The target is the carrier domain of the non-reducing polyketide synthase stbA from Stachybotrys bisbyi.

Target sequence: AAGPSKIPELRALISAYTGVKEADIPDDVAFASLGLDSLSAMELAGELESSLGIKVSSDDVTTSTVASLAKQLPSGGA

Starting antibody Fv, numbered sequentially along each chain: VH: EVQLVQSGAEVKKPGESLKISCKGSGYFFTIYRIGWVRQMPGKGLEWMGIINPRKSDTRYSPSFQGQVTISADKSISTAYLQWSSLKASDTAMYYCARASGFSYRRINFDYWGQGTLVTVSS VL: QSVLTQPPSVSGAPGQRVTISCTGSSSNIGAGNYVHWYQQLPGTAPKLLIYGNNKRDSGVPDRFSGSKSGTSASLAITGLQSEDEADYYCQSTDSIKLIVVFGGGTKLTVL

Here is the predicted structure of the unmutated complex.
């Protein structure tokens, strides 16, 4: 089968850094609205690149959404 | 489903060493941190410390600093709690729990292991 | 002695409402830190019940609710049922020591 989508890993990263459960993260809500602060944003931006290859600055990650960052992911081989 | 499966109960004597384990499955182990919580018989929950398995970065409660070692082996999705020399007062239930929230302000524990009972007596 | 103070026990009859308080200080709940709640049924591991002050974990009935104000938090249980008989713990963090702190726990007895 094709490789799995990386969207679940993206949601897990957002969950781990915001403290919001994966199921409670809307696709189109900015991470700042989920409580992502500047310290968490700096660490999350680095983790997004190292784990998922997503390139985003710490300033830009706070206004990002699951949907917007998912555009940098492969489609999961679907 | 997220699962944290802990090693079995231990009966030990004072002065012996011990390493207990907590294996995570059903989630991306290195994304979440793992905390350890002690519950003495008939008592409440006490936070012992937390580890980021990706970075092997640990933080201890002051009450447990120098008393235990928290570690992880990310290649087998396992966290550990260990004592170099057990005391009778270490008799307790020990839980591992998956932490969510990077900032200390938001840390919560969304999935828990079943617990490891450690009995230390002569 | 726990950093967060909870009553040692509360009781109620089936169908009633009970509340469990969690009192902290300016260095934890009063610093704006979140409060979470755990249920521990007899002989089992704790289970997350409420997180982020007032959000129910998956599968938690809506008769459980949480709130936070000032230096304190509260867990409310309405329509009390026999299976609610358990120990309940609040949890937050301390901004000065940068540690996780639990309340001392509250034993809920139904009838």
């Amino acid at each position: 089968a094709a490789g799995p989508s990386k969207i679940p890993e993206l949601r897990a990263l957002i969950s781990a850094y915001t403290g919001v459960k994966e199921a409670d993260i809307p696709d189109d809500v900015a991470f700042a609205s989920l409580g992502l602060d500047s310290l968490s944003a700096m660490e999350l931006a680095g983790e997004l690149e190292s784990s998922l290859g997503i390139k985003v600055s710490s300033d830009d990650v706070t206004t990002s959404t699951v949907a917007s960052l998912a555009k940098q992911l492969p489609s999961g081989g679907a | 489903e997220v699962q944290l499966v802990q090693s079995g109960a231990e009966v030990k004597k004072p002065g012996e060493s011990l390493k207990i384990s907590c294996k995570g499955s059903g989630y991306f182990f290195t994304i979440y941190r793992i905390g350890w919580v002690r519950q003495m018989p008939g008592k409440g929950l006490e936070w012992m410390g937390i580890i980021n398995p990706r970075k092997s970065d640990t933080r201890y409660s002051p009450s447990f600093q120098g008393q235990v070692t928290i570690s992880a082996d990310k290649s087998i999705s396992t966290a550990y709690l260990q004592w170099s020399s057990l005391k009778a007062s270490d008799t307790a239930m020990y839980y591992c729990a998956r932490a969510s929230g990077f900032s200390y302000r938001r840390i919560n524990f969304d999935y828990w292991g079943q617990g490891t009972l450690v009995t230390v007596s002569s | 002695q726990s950093v967060l103070t909870q009553p040692p026990s509360v009781s109620g009859a089936p169908g009633q409402r009970v509340t469990i308080s969690c009192t902290g200080s300016s260095s934890n709940i009063g610093a704006g830190n979140y409060v979470h709640w755990y249920q521990q049924l007899p002989g089992t591991a704790p289970k997350l019940l409420i997180y982020g002050n007032n959000k129910r974990d998956s599968g938690v009935p809506d008769r459980f609710s949480g709130s936070k104000s000032g230096t304190s938090a509260s867990l409310a249980i309405t329509g009390l049922q026999s299976e609610d008989e358990a120990d309940y713990y609040c949890q937050s963090t301390d901004s000065i020591k940068l540690i996780v702190v639990f309340g001392g726990g509250t034993k809920l007895t139904v009838l």

All structures and binding effects here are inferred by computation, not observed in experiments.

The first trial combines heavy-chain F102Y and R106H, both in CDR-H3. Predicted affinity goes up. The tyrosine keeps a backbone hydrogen bond to target A16 and packing against Y17, but gives up the backbone bond to Y17 and packing against S40 and E43. The histidine rests on target D37, whereas the arginine bonded to G35. Several other polar contacts disappear, so the gain has no obvious explanation. This variant becomes the working design.

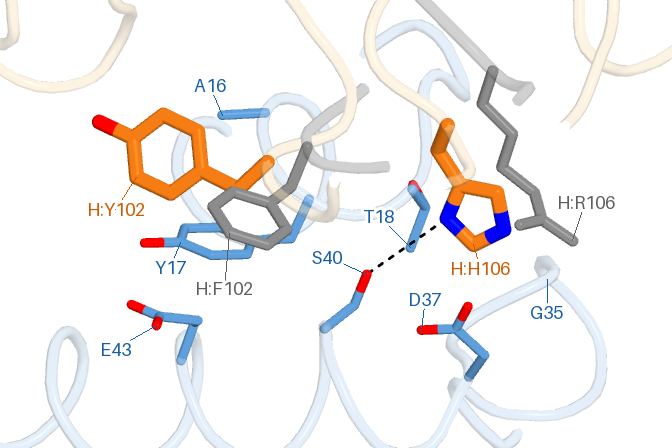
Heavy-chain F102Y and R106H near target A16, Y17, G35 and D37, with old side chains gray, new ones orange and target residues blue. Throughout, dashed lines are the polar contacts of just the one model drawn; a bond that most other predictions lack is treated as absent in the text.

Next come heavy-chain S103D and D110A, also in CDR-H3. The variant behaves as a weaker binder in the model. The serine's hydrogen bond to target S40 and the aspartate's salt bridge to target K21 give way to glancing contacts. A new carboxylate near target E43 may also be unwelcome. As in any trial without a predicted gain, the mutations are dropped.

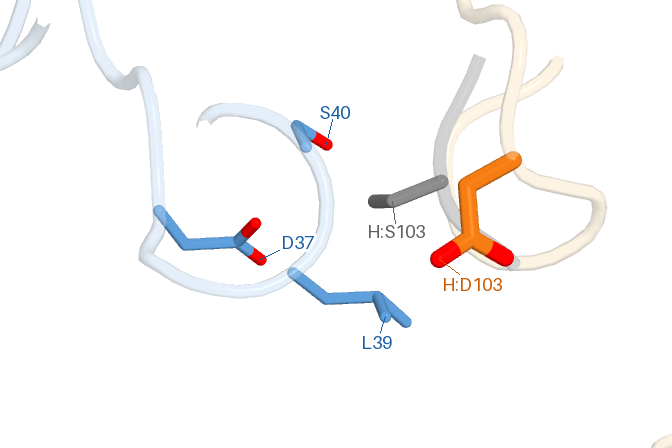
Heavy-chain S103D beside target D37, L39 and S40.

The heavy-chain I31S variant shows greatly reduced predicted binding. In CDR-H1, the isoleucine lies against E9, A12 and L13 of a target helix, and with serine the model finds no reliable placement for the antibody. A small polar side chain probably cannot cover this largely nonpolar patch.

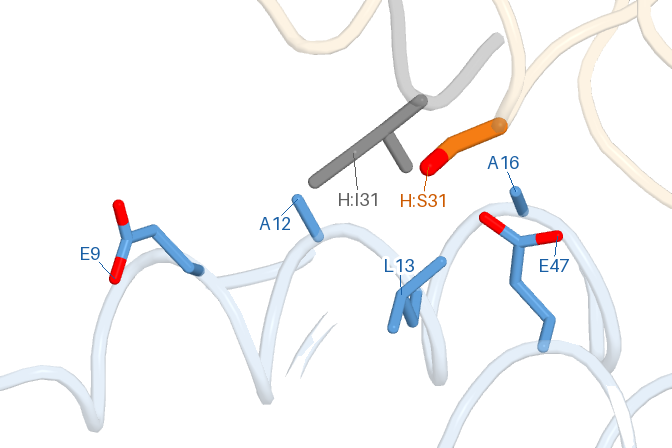
Heavy-chain I31S with target E9, A12 and L13.

Our model suggests that heavy-chain Y102H has little effect on recognition of the target. Histidine preserves the backbone bond to target A16 and packs against both A16 and Y17, so either ring appears to serve. The working design keeps tyrosine.

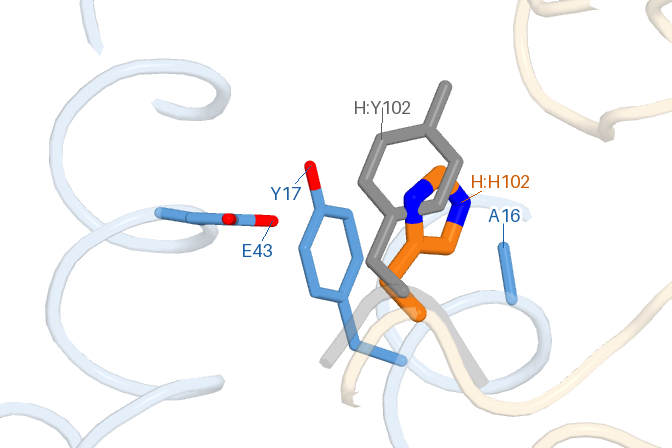
Heavy-chain Y102H near target A16, Y17 and E43.

Introducing heavy-chain Y32L and R54Y is expected to lower binding sharply. The CDR-H1 tyrosine hydrogen-bonds to target S15 and E22, while the CDR-H2 arginine forms a salt bridge with target E47 and a hydrogen bond with S50. The variant has no dependable pose. Losing either the hydroxyl or the charge could be responsible.

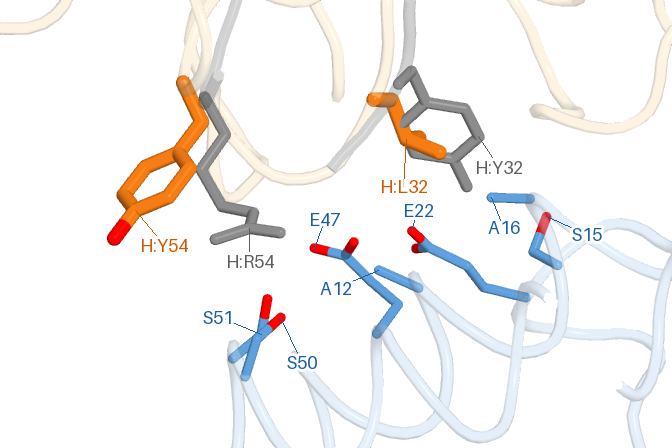
Heavy-chain Y32L and R54Y with target S15, E22, E47 and S50.

For heavy-chain R105F with light-chain Y51E, predicted affinity falls steeply. The CDR-H3 arginine only grazes target D37, and the framework tyrosine rests against target G19. The new complex is too uncertain to read. Both mutations make the antibody more negative, which may suit this acidic target poorly.

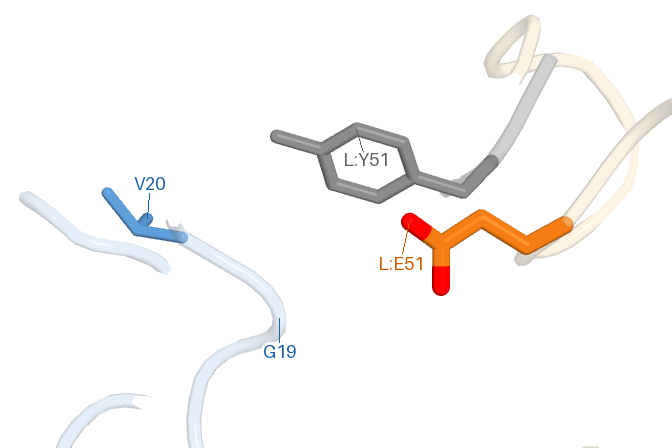
Light-chain Y51E beside target G19 and V20.

Heavy-chain variant Y32R behaves as a severely compromised binder in the model. Arginine could in principle pair with target E22, yet no convincing pose emerges. It probably cannot reproduce the way the tyrosine ring lies over target S15 and A16 while positioning a hydrogen-bonding group.

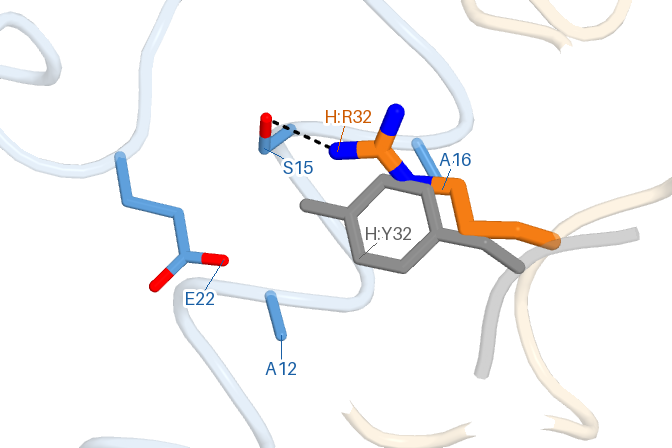
Heavy-chain Y32R near target A12, S15, A16 and E22.

The heavy-chain Y32K variant shows much weaker computed binding. Lysine lacks both the ring and the hydroxyl, and the binding geometry is again unresolved. A positive charge near target E22 seems to be no substitute for the tyrosine's contacts.

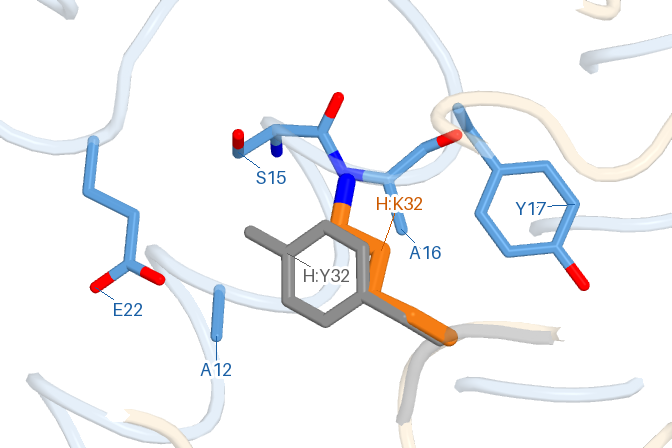
Heavy-chain Y32K, laid onto the earlier design's pose, with target S15, A16 and E22.

Our model suggests that heavy-chain I31V with Y32L strongly hinders recognition. Valine shortens the side chain facing target E9, A12 and L13, and leucine cannot make the tyrosine's bonds to target S15 and E22. There is no trustworthy structure, and the cost of valine alone remains unknown.

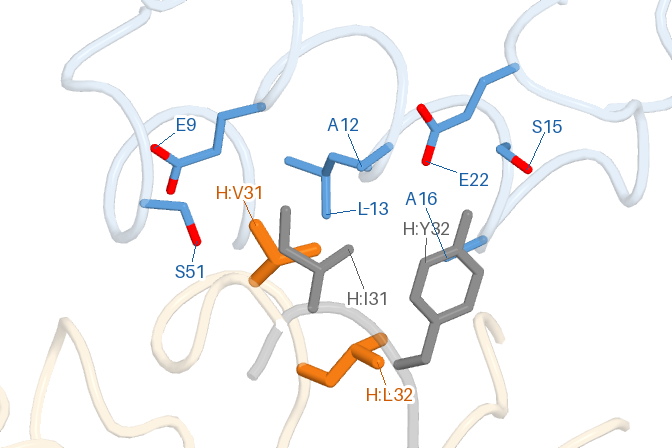
Heavy-chain I31V and Y32L with target E9, A12, L13, S15 and E22.

Introducing heavy-chain I31F and S103R is predicted to lower binding. Phenylalanine retains target A12 and L13 but trades E9 for S51. Arginine lies along target D37, L39 and S40 without the serine's hydrogen bond. Nearby, heavy-chain F28 loses target P8 and heavy-chain Y32 loses its bond to target S15, suggesting that the added bulk shifts CDR-H1.

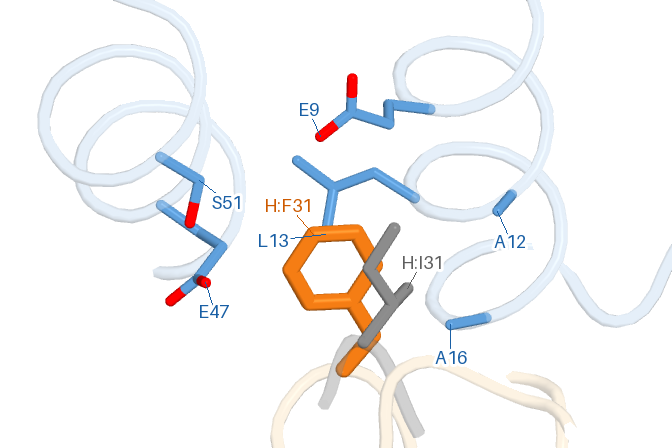
Heavy-chain I31F near target E9, A12, L13 and S51.

Predicted affinity for heavy-chain I31Y with Y32I drops a long way. The antibody can no longer be placed with confidence. The pair reverses the aliphatic and aromatic side chains, plausibly crowding target A12 and L13 while removing the hydroxyl that reached S15 and E22.

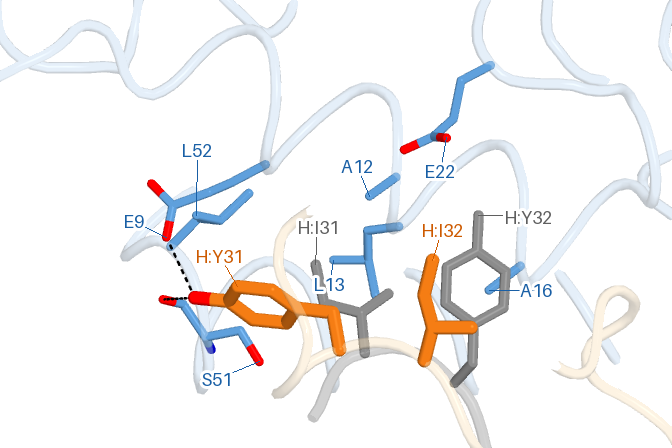
Heavy-chain I31Y and Y32I with target A12, L13, A16 and E22.

The variant with heavy-chain F28K and Y102M is modelled as a far poorer binder. It removes one ring from target P8, E9 and A12 and another from target Y17, and no clear pose remains. Flexible side chains may cover these surfaces less well, though neither mutation is tested alone.

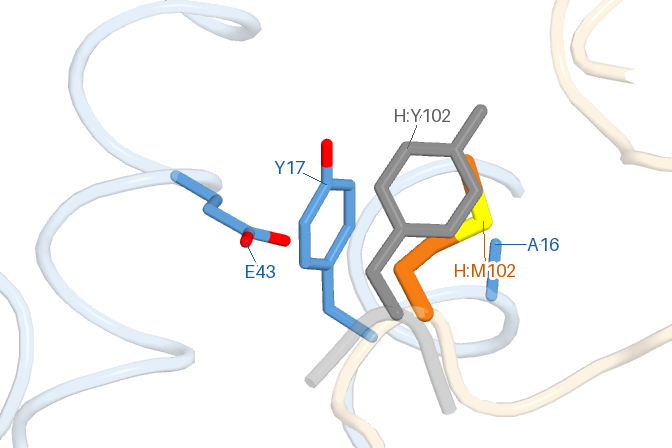
Heavy-chain Y102M beside target A16, Y17 and E43.

The heavy-chain F28W and D110Y variant shows sharply reduced predicted binding. Its contacts cannot be assigned reliably. Tryptophan may be too large for the phenylalanine's place on target P8, E9 and A12, or tyrosine may fit badly where the aspartate paired with target K21.

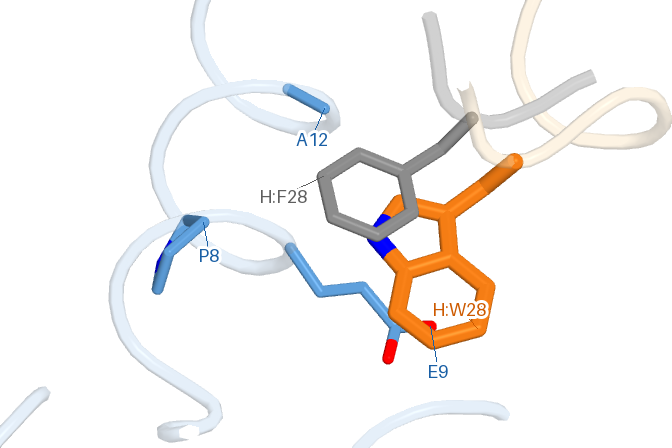
Heavy-chain F28W with target P8, E9 and A12.

Our model suggests that heavy-chain F28I hinders recognition. Isoleucine at this CDR-H1 position keeps target E9 but loses P8 and A12, and heavy-chain I31 also comes away from target E9. The broad phenyl ring seems to span this end of the helix better than a branched side chain.

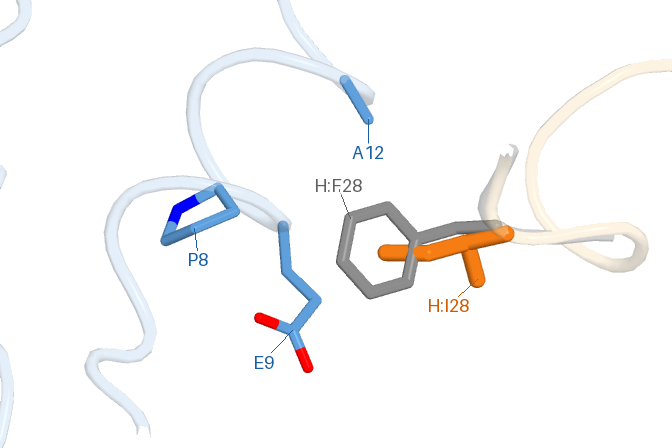
Heavy-chain F28I with target P8, E9 and A12.

Introducing heavy-chain I31M and S103R is expected to lower binding greatly. The original residues contact the helix around target A12 and hydrogen-bond to target S40, respectively, while the variant has no well-defined pose. The same arginine did less badly alongside heavy-chain I31F, so methionine looks the poorer partner, perhaps because it is more flexible.

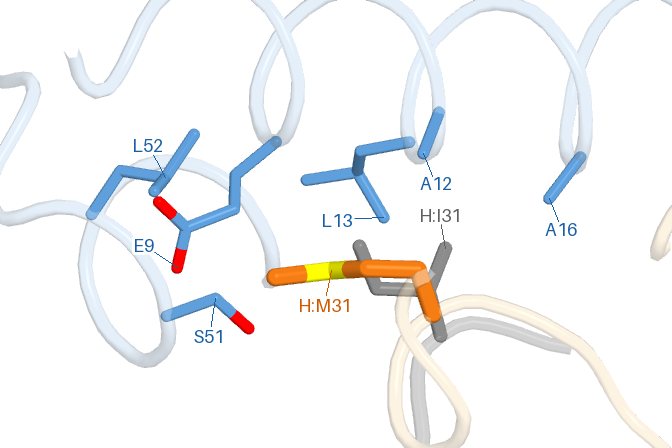
Heavy-chain I31M near target E9, A12, L13 and S51.

With heavy-chain R54K and light-chain K55R, predicted affinity goes up. The new lysine keeps the salt bridge to target E47 and hydrogen-bonds to S51 in place of S50. The CDR-L2 arginine reaches target V20, where its predecessor had no lasting contact. Heavy-chain K55 also switches from target E47 to E43, and heavy-chain Y102 gains a backbone bond to target Y17 and packing against E43. Either mutation may drive the gain, and both enter the working design.

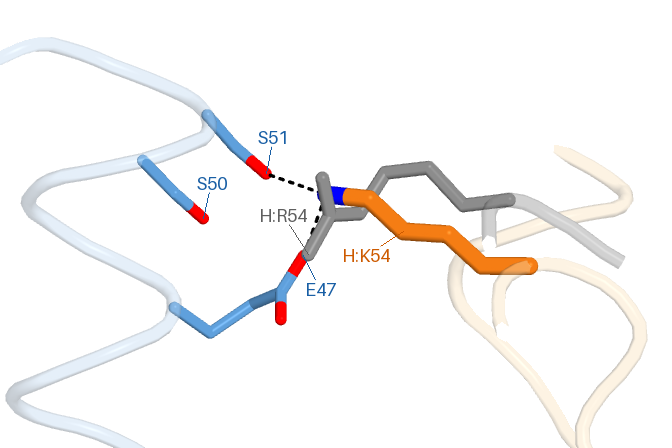
Heavy-chain R54K beside target E47, S50 and S51.

Heavy-chain variant F109L behaves as an improved binder in the model. Neither side chain makes steady contact with the target, and neighbouring heavy-chain D110 loses its salt bridge to target K21. The contacts do not explain the gain, though an indirect effect on the shape of CDR-H3 is possible. The mutation joins the working design.

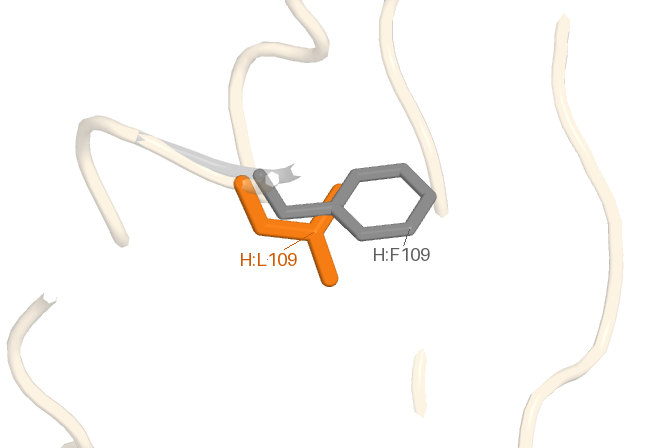
Heavy-chain F109L, with no target residue close enough to draw.

The heavy-chain Y32W and S103N variant shows much lower computed binding. Asparagine keeps the hydrogen bond that serine now makes to target D37. Tryptophan still covers target A12 and A16 but loses the bonds to S15 and E22, making it the likelier cause, although it is not tested alone. Heavy-chain Y102 also loses its backbone bond to target A16, and contacts with target K21 thin out. Both mutations are dropped.

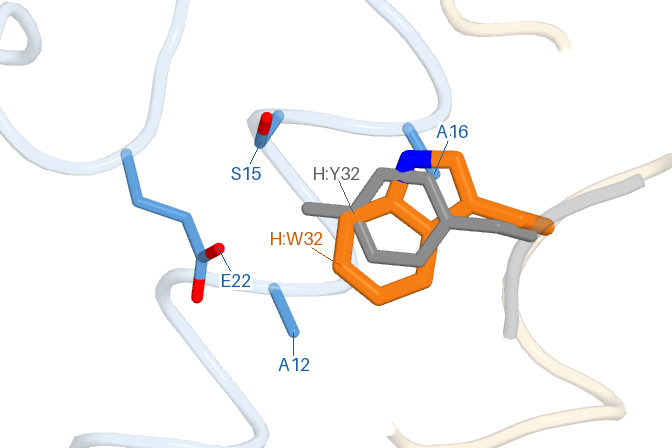
Heavy-chain Y32W near target A12, S15, A16 and E22.

The best design overall carries heavy-chain R54K, F102Y, R106H and F109L with light-chain K55R. Its predicted binding is far better than that of the starting antibody, with moderate confidence in the modelled interface.

Final sequence: VH: EVQLVQSGAEVKKPGESLKISCKGSGYFFTIYRIGWVRQMPGKGLEWMGIINPKKSDTRYSPSFQGQVTISADKSISTAYLQWSSLKASDTAMYYCARASGYSYRHINLDYWGQGTLVTVSS VL: QSVLTQPPSVSGAPGQRVTISCTGSSSNIGAGNYVHWYQQLPGTAPKLLIYGNNRRDSGVPDRFSGSKSGTSASLAITGLQSEDEADYYCQSTDSIKLIVVFGGGTKLTVL

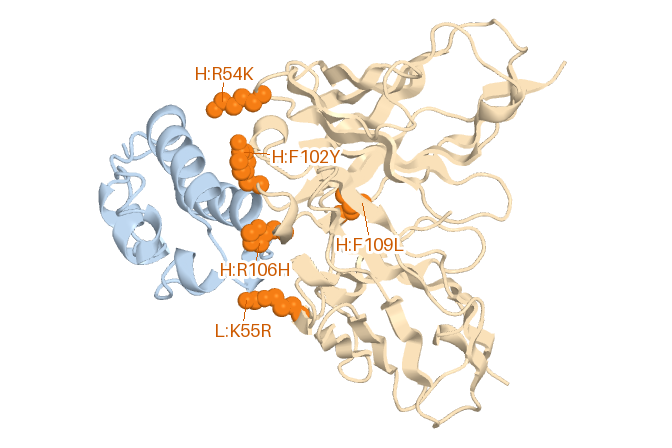
The final complex, with the target pale blue, the antibody pale orange and side chains that differ from the start as orange spheres.

For this target, the predictions favor a closely fitted CDR-H1 along the helix from target P8 to A16. That means a phenyl ring at heavy-chain 28, isoleucine at 31, and tyrosine at 32, whose ring packs while its hydroxyl hydrogen-bonds. In CDR-H3, they favor backbone pairing with target A16 and Y17 and a ring at heavy-chain 102, where tyrosine and histidine fare alike.

Around this core, the favored design sets heavy-chain K54 and K55 against target E47 and E43. Light-chain Y51, R55 and D57 supply packing and polar contacts to the loop at target V20 and K21. The predictions argue against shrinking heavy-chain 28 or 31 to isoleucine or serine, respectively, and against replacing heavy-chain Y32. Bulkier residues at heavy-chain 28 or 31, substitutions at heavy-chain S103 or D110, and an acid at light-chain 51 also look unfavorable, though that evidence comes only from paired mutations.